# Substitutions in a minibinder for a thioredoxin

The target is thiol reductase thioredoxin from Bacteroidales.

Target sequence: MESSIKFTPESWEHFVTQNDAVLLYLYNTGCDICNTLRPKVKALVEQKFPKIKLVIINATDNLEFAAQIRMLSVPGIILYMEGKEMFRANGLIALSDFELKIRRPYEMMFE

Starting minibinder sequence: SNEEFDDPLMRFFKNVGKNKKKTRKMIRVLKRRLKKASPDEVEFREELKMGIEYLEQKLKEFEENGDDDDDQ

Computed backbone of the complex, before any changes:
């Protein structure tokens, strides 16, 4: 049986700490911008930053989690490296700016 | 606040520098990268050197305070 992983604040902190780099992508059901952006985020990680663990979470199904991390609107992204938040963005997300911010730390960690 | 102007790379080093084990490991990683970096990559090499210097200072501070967060 397959089931969605659900995070509490505690299990999320543990997951982030156990992985060298994590990108959280948060969306809602019926968010057209989220649906357009989601495959672009997947492609960016898969093609340019494959060592980043991508976690995709539906905020509608995870309201307490979304509130605890204070992601007030979707789409939302949060990057963690070495167990700590690096940066976040929501709304109209510029992936090219995001890519530029990731590149140097990523190269130093993984390449 | 000052965090709005933080460089993502410096934020990365500051985060690593909060943990003695990660600081020690990252210094080794950065020195290895510096050896592999092309002489033509002037800015990248400068960034690596700055990171090494910052983290070596943090490691020195850990050792002077007697902190030992190594697991046995």

All structures here are computed, so every effect on binding is a prediction rather than a measurement.

## V16R

Problem: Does V16R, in the binder's first helix, gain or lose predicted affinity relative to the starting design?

Solution: It loses predicted affinity, so the start remains the running best. Neither the valine design nor the larger, positively charged arginine version can be placed reliably on the target, leaving no contacts to explain the loss.

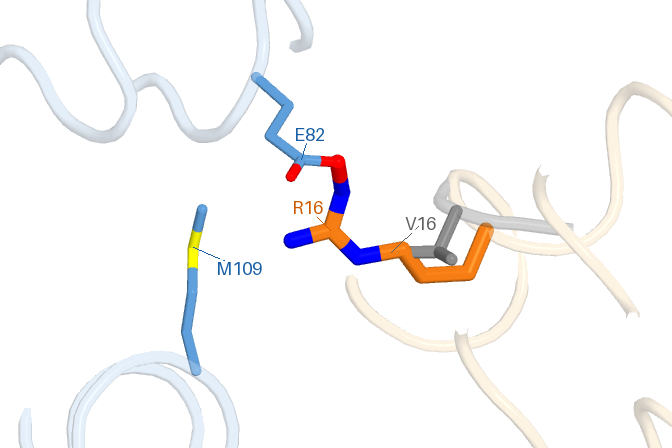
V16R near target E82 and M109, with the old side chain gray, the new one orange and target residues blue. These views use one predicted model apiece and draw its polar contacts as dashes; some don't hold up in repeat predictions, and the text doesn't count them.

## L48S

Problem: If built, would a candidate with L48S in the third helix beat the running best at binding?

Solution: Probably not; it is predicted to fall short. Small, polar serine gives up leucine's hydrophobic bulk, but neither design has a dependable binding position, so the cause stays open.

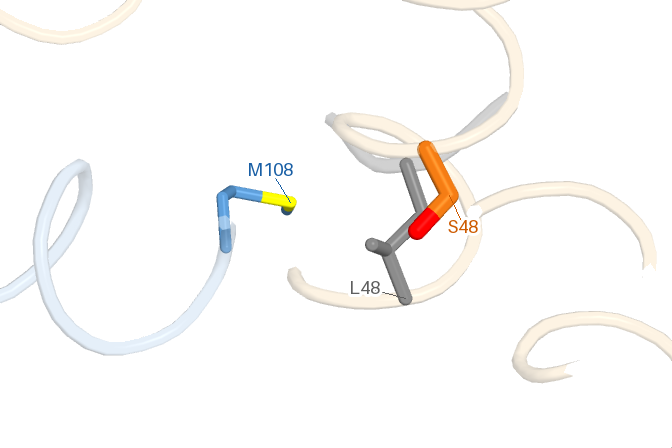
L48S in the binder, shown with target M108.

## E47M

Problem: Would E47M, also in the third helix, loosen the binder's grip?

Solution: Yes, the modelled grip loosens. Methionine replaces a negative charge with a flexible, nonpolar chain. Where the binder sits is uncertain before and after, so no particular contact can be blamed.

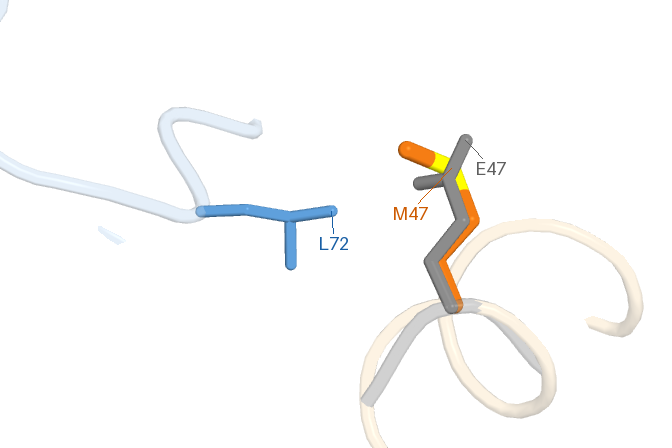
E47M with target L72, the old binder laid onto the new pose.

## F12K

Problem: Does predicted affinity rise or fall with F12K in the binder's first helix?

Solution: Predicted affinity falls. Trading an aromatic ring for charged lysine may remove useful hydrophobic surface, although neither design docks convincingly enough to show it.

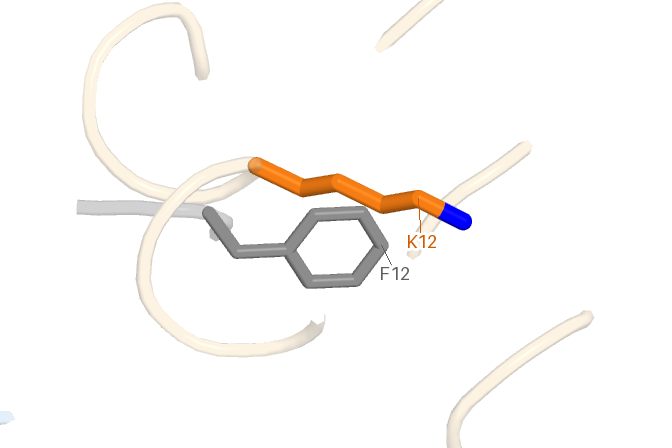
F12K, the old binder laid onto the new pose, with no target residue close enough to draw.

## R33N

Problem: Would a candidate carrying R33N in the second helix outdo the running best?

Solution: Probably not; its computed binding is weaker. Asparagine is shorter than arginine and uncharged, but with both placements uncertain, contacts offer no explanation. The starting design stays.

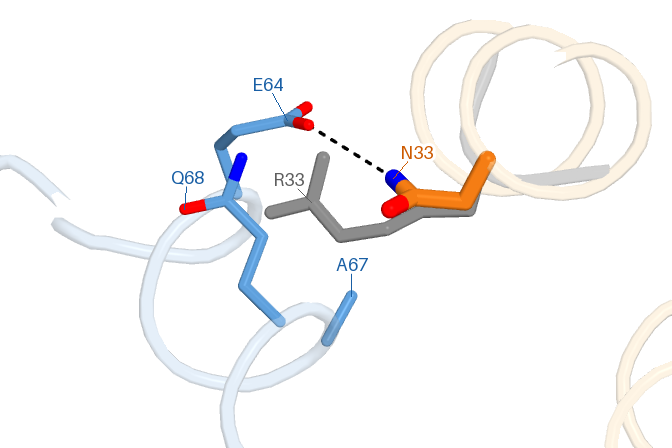
R33N with target E64, A67 and Q68, the old binder laid onto the new pose.

## R33K

Problem: If the same binder position took R33K instead, would the grip weaken?

Solution: No, the predicted grip tightens greatly, and R33K is carried forward in the new running best. The arginine design has no reliable placement, whereas this one settles on the end of the target's chain. Binder K33 hydrogen-bonds to the backbone of target E107 and E111 and rests against target M108.

Lysine suits such a spot: its amino group can donate hydrogen bonds to carbonyls exposed at a helix end, while its carbon chain lies along methionine. Plausibly, asparagine lacks the reach and charge, and arginine's broad tip fits less well.

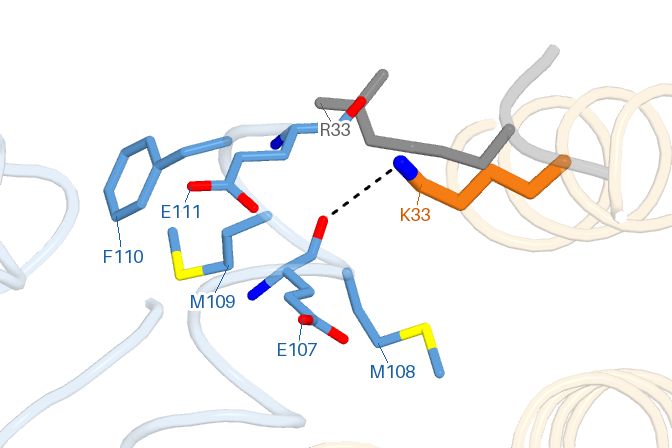
R33K in the binder, with target E107, M108, M109, F110 and E111.

## N15E

Problem: Relative to the new running best, does N15E in the first helix gain or lose predicted affinity?

Solution: It loses a great deal of predicted affinity. Binder N15 lies against target K84, so a negative charge might look attractive, yet the glutamate candidate has no dependable placement. Repulsion from target E82 and E85 is one possible reason.

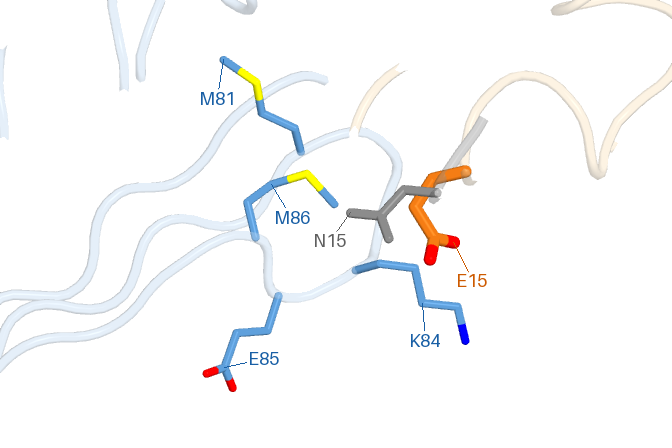
N15E in the binder, with target M81, K84, E85 and M86.

## P8V

Problem: Would P8V, in the binder's first helix, beat the running best?

Solution: Probably not; predicted binding is about even, and proline stays. Binder P8 touches target F87 and K101, while valine keeps only K101. Binder F44 also loses contact with target M108. A compact nonpolar replacement seems tolerable despite these losses.

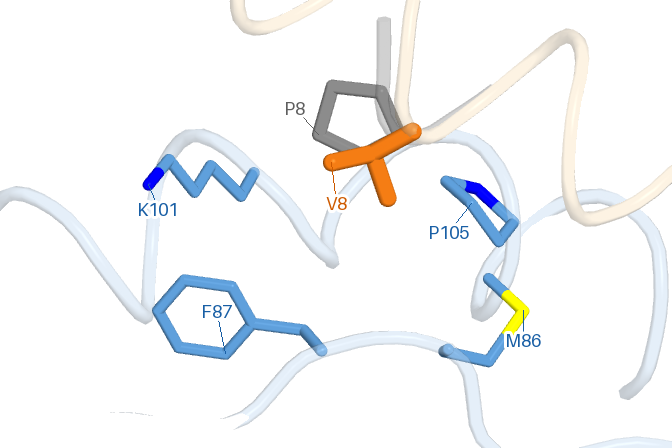
P8V in the binder, with target M86, F87, K101 and P105.

## P8K

Problem: Would P8K, at the same position, cost the binder its grip?

Solution: Yes, the modelled grip loosens sharply. Proline's contacts with target F87 and K101 give way to an uncertain placement. Since valine is tolerated, the likely trouble is lysine's length or its positive charge beside target K101, more than the loss of proline's ring.

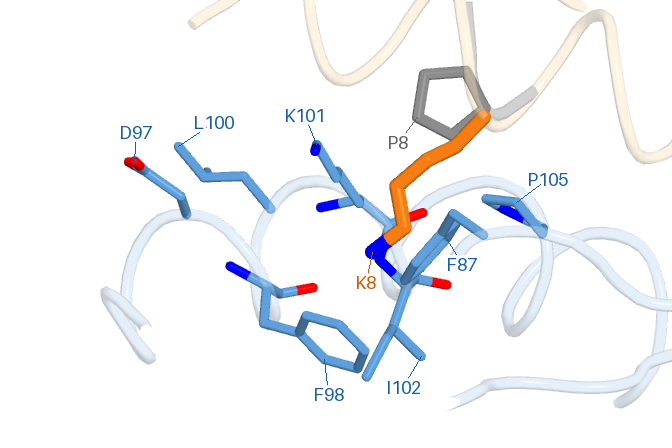
P8K laid onto the earlier design's pose, with target residues including F87, K101 and P105.

## E47L

Problem: Which way does predicted affinity move with E47L in the binder's third helix?

Solution: It moves down in the prediction. Binder E47 both leans on target R104 and forms a salt bridge with it; leucine keeps the touch without the charge pairing. Elsewhere, binder F44 parts from target R104, binder E43 gains a salt bridge to that arginine, and binder R11 hydrogen-bonds to the backbone of target M86. These additions apparently fail to compensate.

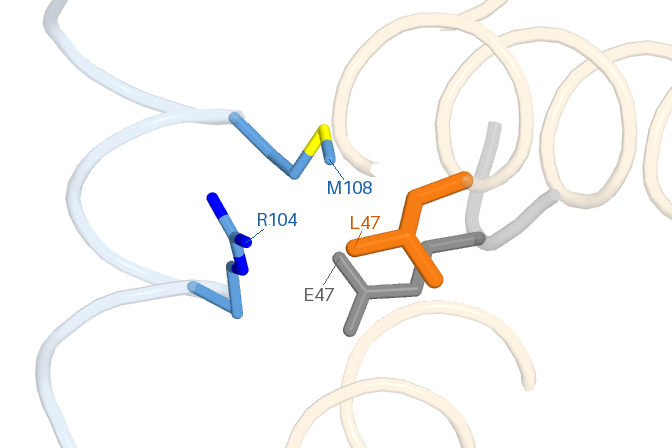
E47L in the binder, with target R104 and M108.

## L9M

Problem: If made, would a candidate with L9M in the first helix bind better than the running best?

Solution: Probably not; it is predicted to fall far short. Binder L9 nestles against target R104, P105 and M108, while the methionine candidate cannot be positioned with confidence. Both side chains are hydrophobic, which suggests that leucine's branched shape matters.

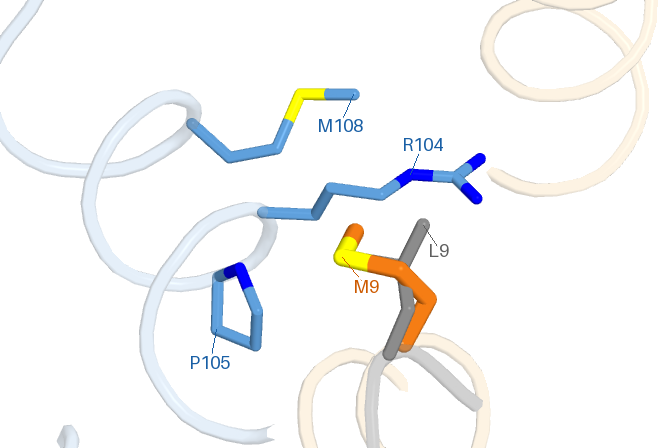
L9M in the binder, with target R104, P105 and M108.

## E47A

Problem: Would the binder's hold slacken with E47A in the third helix?

Solution: Yes, it is expected to slacken. Alanine gives up both the packing and the salt bridge with target R104 and only grazes target M108, though binder R11 gains a hydrogen bond to the backbone of target M86. With methionine and leucine also falling short here, glutamate's charge looks valuable.

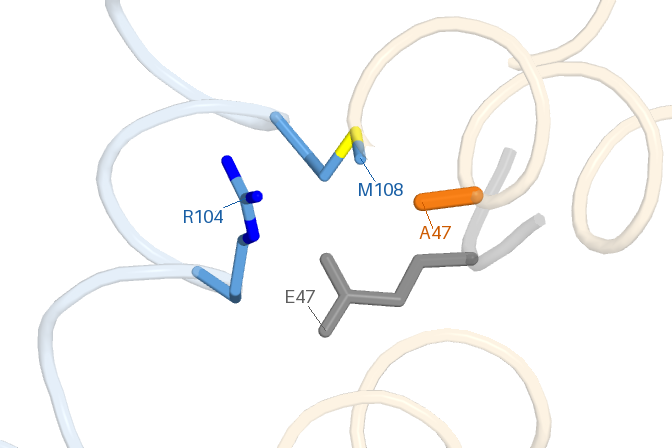
E47A in the binder, with target R104 and M108.

## V16I

Problem: Does V16I, in the binder's first helix, add or subtract predicted affinity?

Solution: Neither; predicted affinity is about the same, and valine stays. Both branched, nonpolar residues sit against target E82. The hydrogen bond from binder R11 to the backbone of target M86 appears again, without evident benefit.

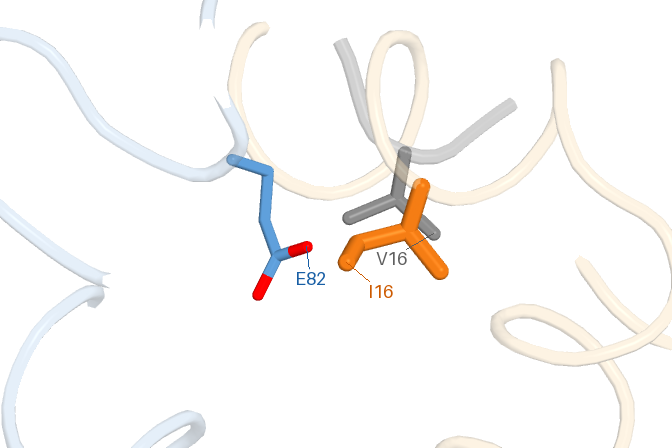
V16I in the binder, with target E82.

## N19S

Problem: Would N19S, in the loop after the binder's first helix, improve on the running best?

Solution: Probably not; the two are modelled as about even, so asparagine remains. Neither polar residue makes lasting contact with the target, which may explain the indifference. Binder R11 again gains its hydrogen bond to the backbone of target M86.

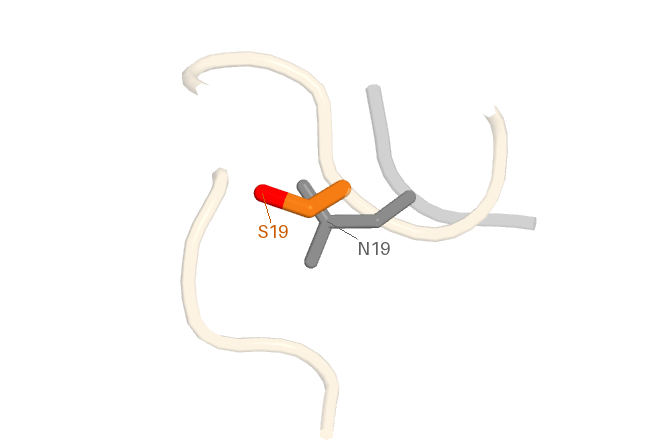
N19S in the binder, with no target residue close enough to draw.

## M26Y

Problem: Would a candidate with M26Y in the second helix lose grip on the target?

Solution: No, its predicted grip becomes far tighter, and M26Y joins R33K in the running best. Binder M26 only brushes target M108. Tyrosine lies against target E82 and M109 and hydrogen-bonds to E82, its ring and hydroxyl apparently suiting a patch where nonpolar and acidic side chains meet.

Other contacts shift too. Binder F12 now touches target E82, and binder K25 forms a salt bridge with it, while binder F12 and F13 leave target M108. The gain may reflect this whole rearrangement.

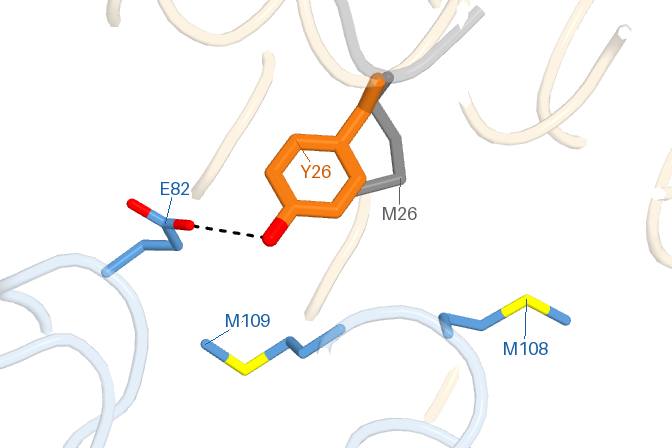
M26Y in the binder, with target E82, M108 and M109.

## Y26E

Problem: Does changing that binder position again, with Y26E, raise or lower predicted affinity?

Solution: It lowers predicted affinity drastically. Tyrosine's hydrogen bond to target E82 and its packing against target E82 and M109 give way to an unreliable placement. Glutamate has no ring and probably repels the acidic partner.

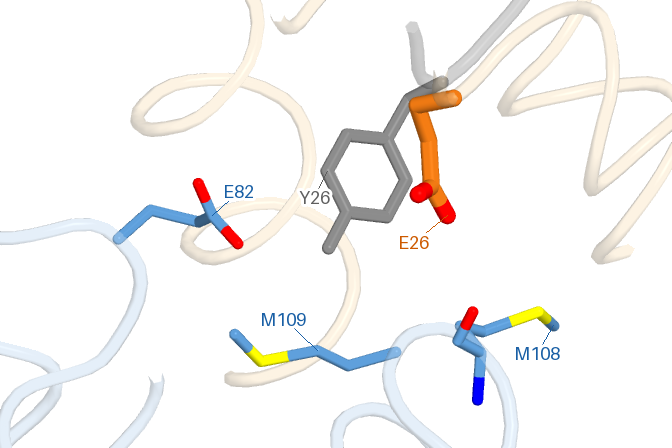
Y26E in the binder, with target E82, M108 and M109.

## N15H

Problem: If built, would a candidate with N15H in the first helix surpass the running best?

Solution: Probably not; its predicted binding is weaker. In the running best, binder N15 touches target K84 and hydrogen-bonds to the backbone of target E85. Histidine keeps the K84 contact but bonds to the backbone of target E82 instead, and both it and binder V16 lean on that residue. Smaller asparagine may simply align better with the target's strand.

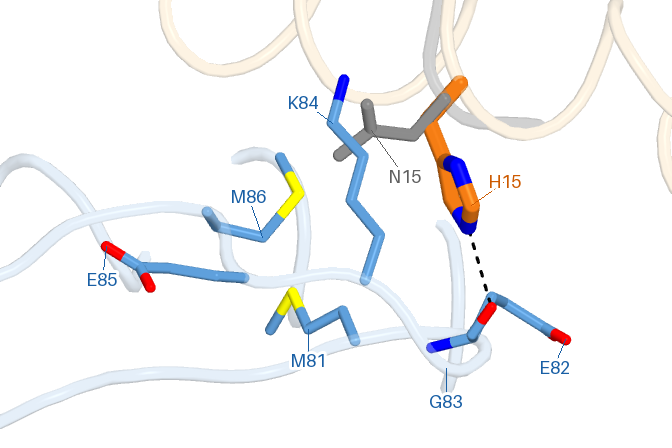
N15H in the binder, with target residues including E82, K84 and E85.

## K21R

Problem: Would K21R, in the binder's second helix, weaken its hold?

Solution: No, the computed hold stays about the same, and lysine is kept. Neither side chain engages the target steadily, and both are positive, so the interface probably sees little difference.

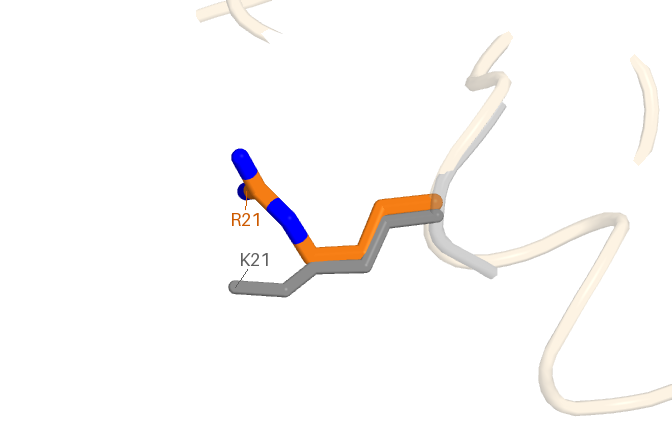
K21R in the binder, with no target residue close enough to draw.

## L9Y

Problem: Is predicted affinity gained or lost with L9Y in the binder's first helix?

Solution: Much predicted affinity is lost. Tyrosine touches target R104 and M108 just as leucine does, so the contacts alone do not explain the drop. Together with L9M, it suggests a site sensitive to side-chain shape.

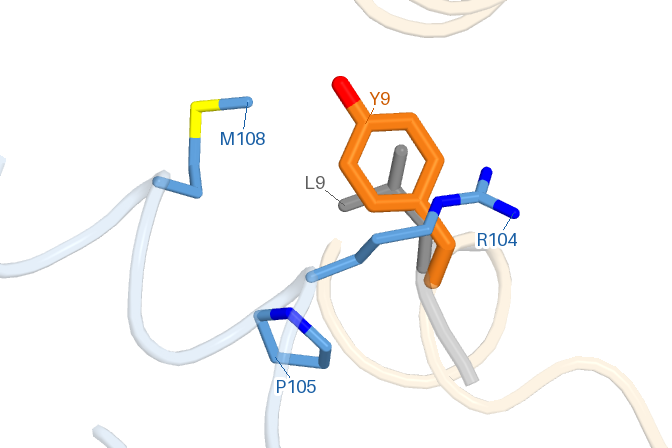
L9Y in the binder, with target R104, P105 and M108.

## The resulting design

The best design overall carries R33K and M26Y. It is predicted to bind far better than the start, with a confidently modelled interface.

Final sequence: SNEEFDDPLMRFFKNVGKNKKKTRKYIRVLKRKLKKASPDEVEFREELKMGIEYLEQKLKEFEENGDDDDDQ

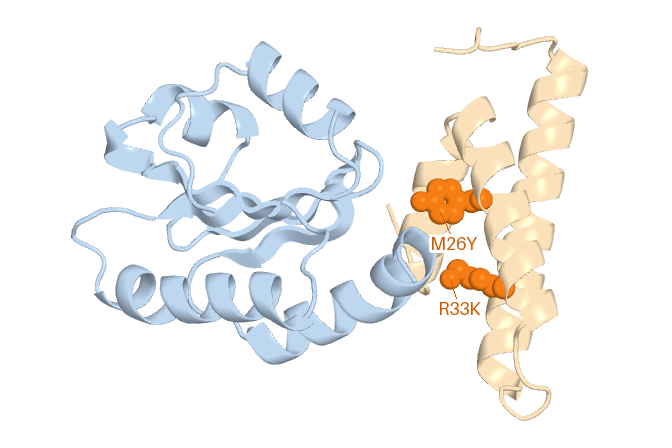
The whole final complex, with the target pale blue, the binder pale orange and side chains that differ from the start as orange spheres.

## What this target wants from a binder

The predictions favor side chains that combine nonpolar packing with a well-placed polar tip. On the binder's second helix, that means lysine at 33, reaching the backbone of target E107 and E111, and tyrosine at 26, spanning target E82 and M109. Binder K22 and K25 add salt bridges to target E82, although neither is tested by substitution.

On the first helix, they favor a compact nonpolar residue at 8, leucine at 9 against target R104 and M108, and asparagine at 15 for the backbone of target E85. The ring of binder F12 covers a largely hydrophobic patch that includes target M81, M86, P105 and M109. On the third helix, glutamate at 47 pairs with target R104, while hydrophobic binder F44 and L48 meet target M108.

The predictions argue most strongly against glutamate at binder positions 15 and 26, lysine at 8, and methionine or tyrosine at 9. They also disfavor histidine at 15 and nonpolar residues at 47. F12K, V16R, R33N and L48S lose ground as well, though they are tried only before the binder has a reliable placement. Conservative substitutions at binder positions 16, 19 and 21 make little predicted difference.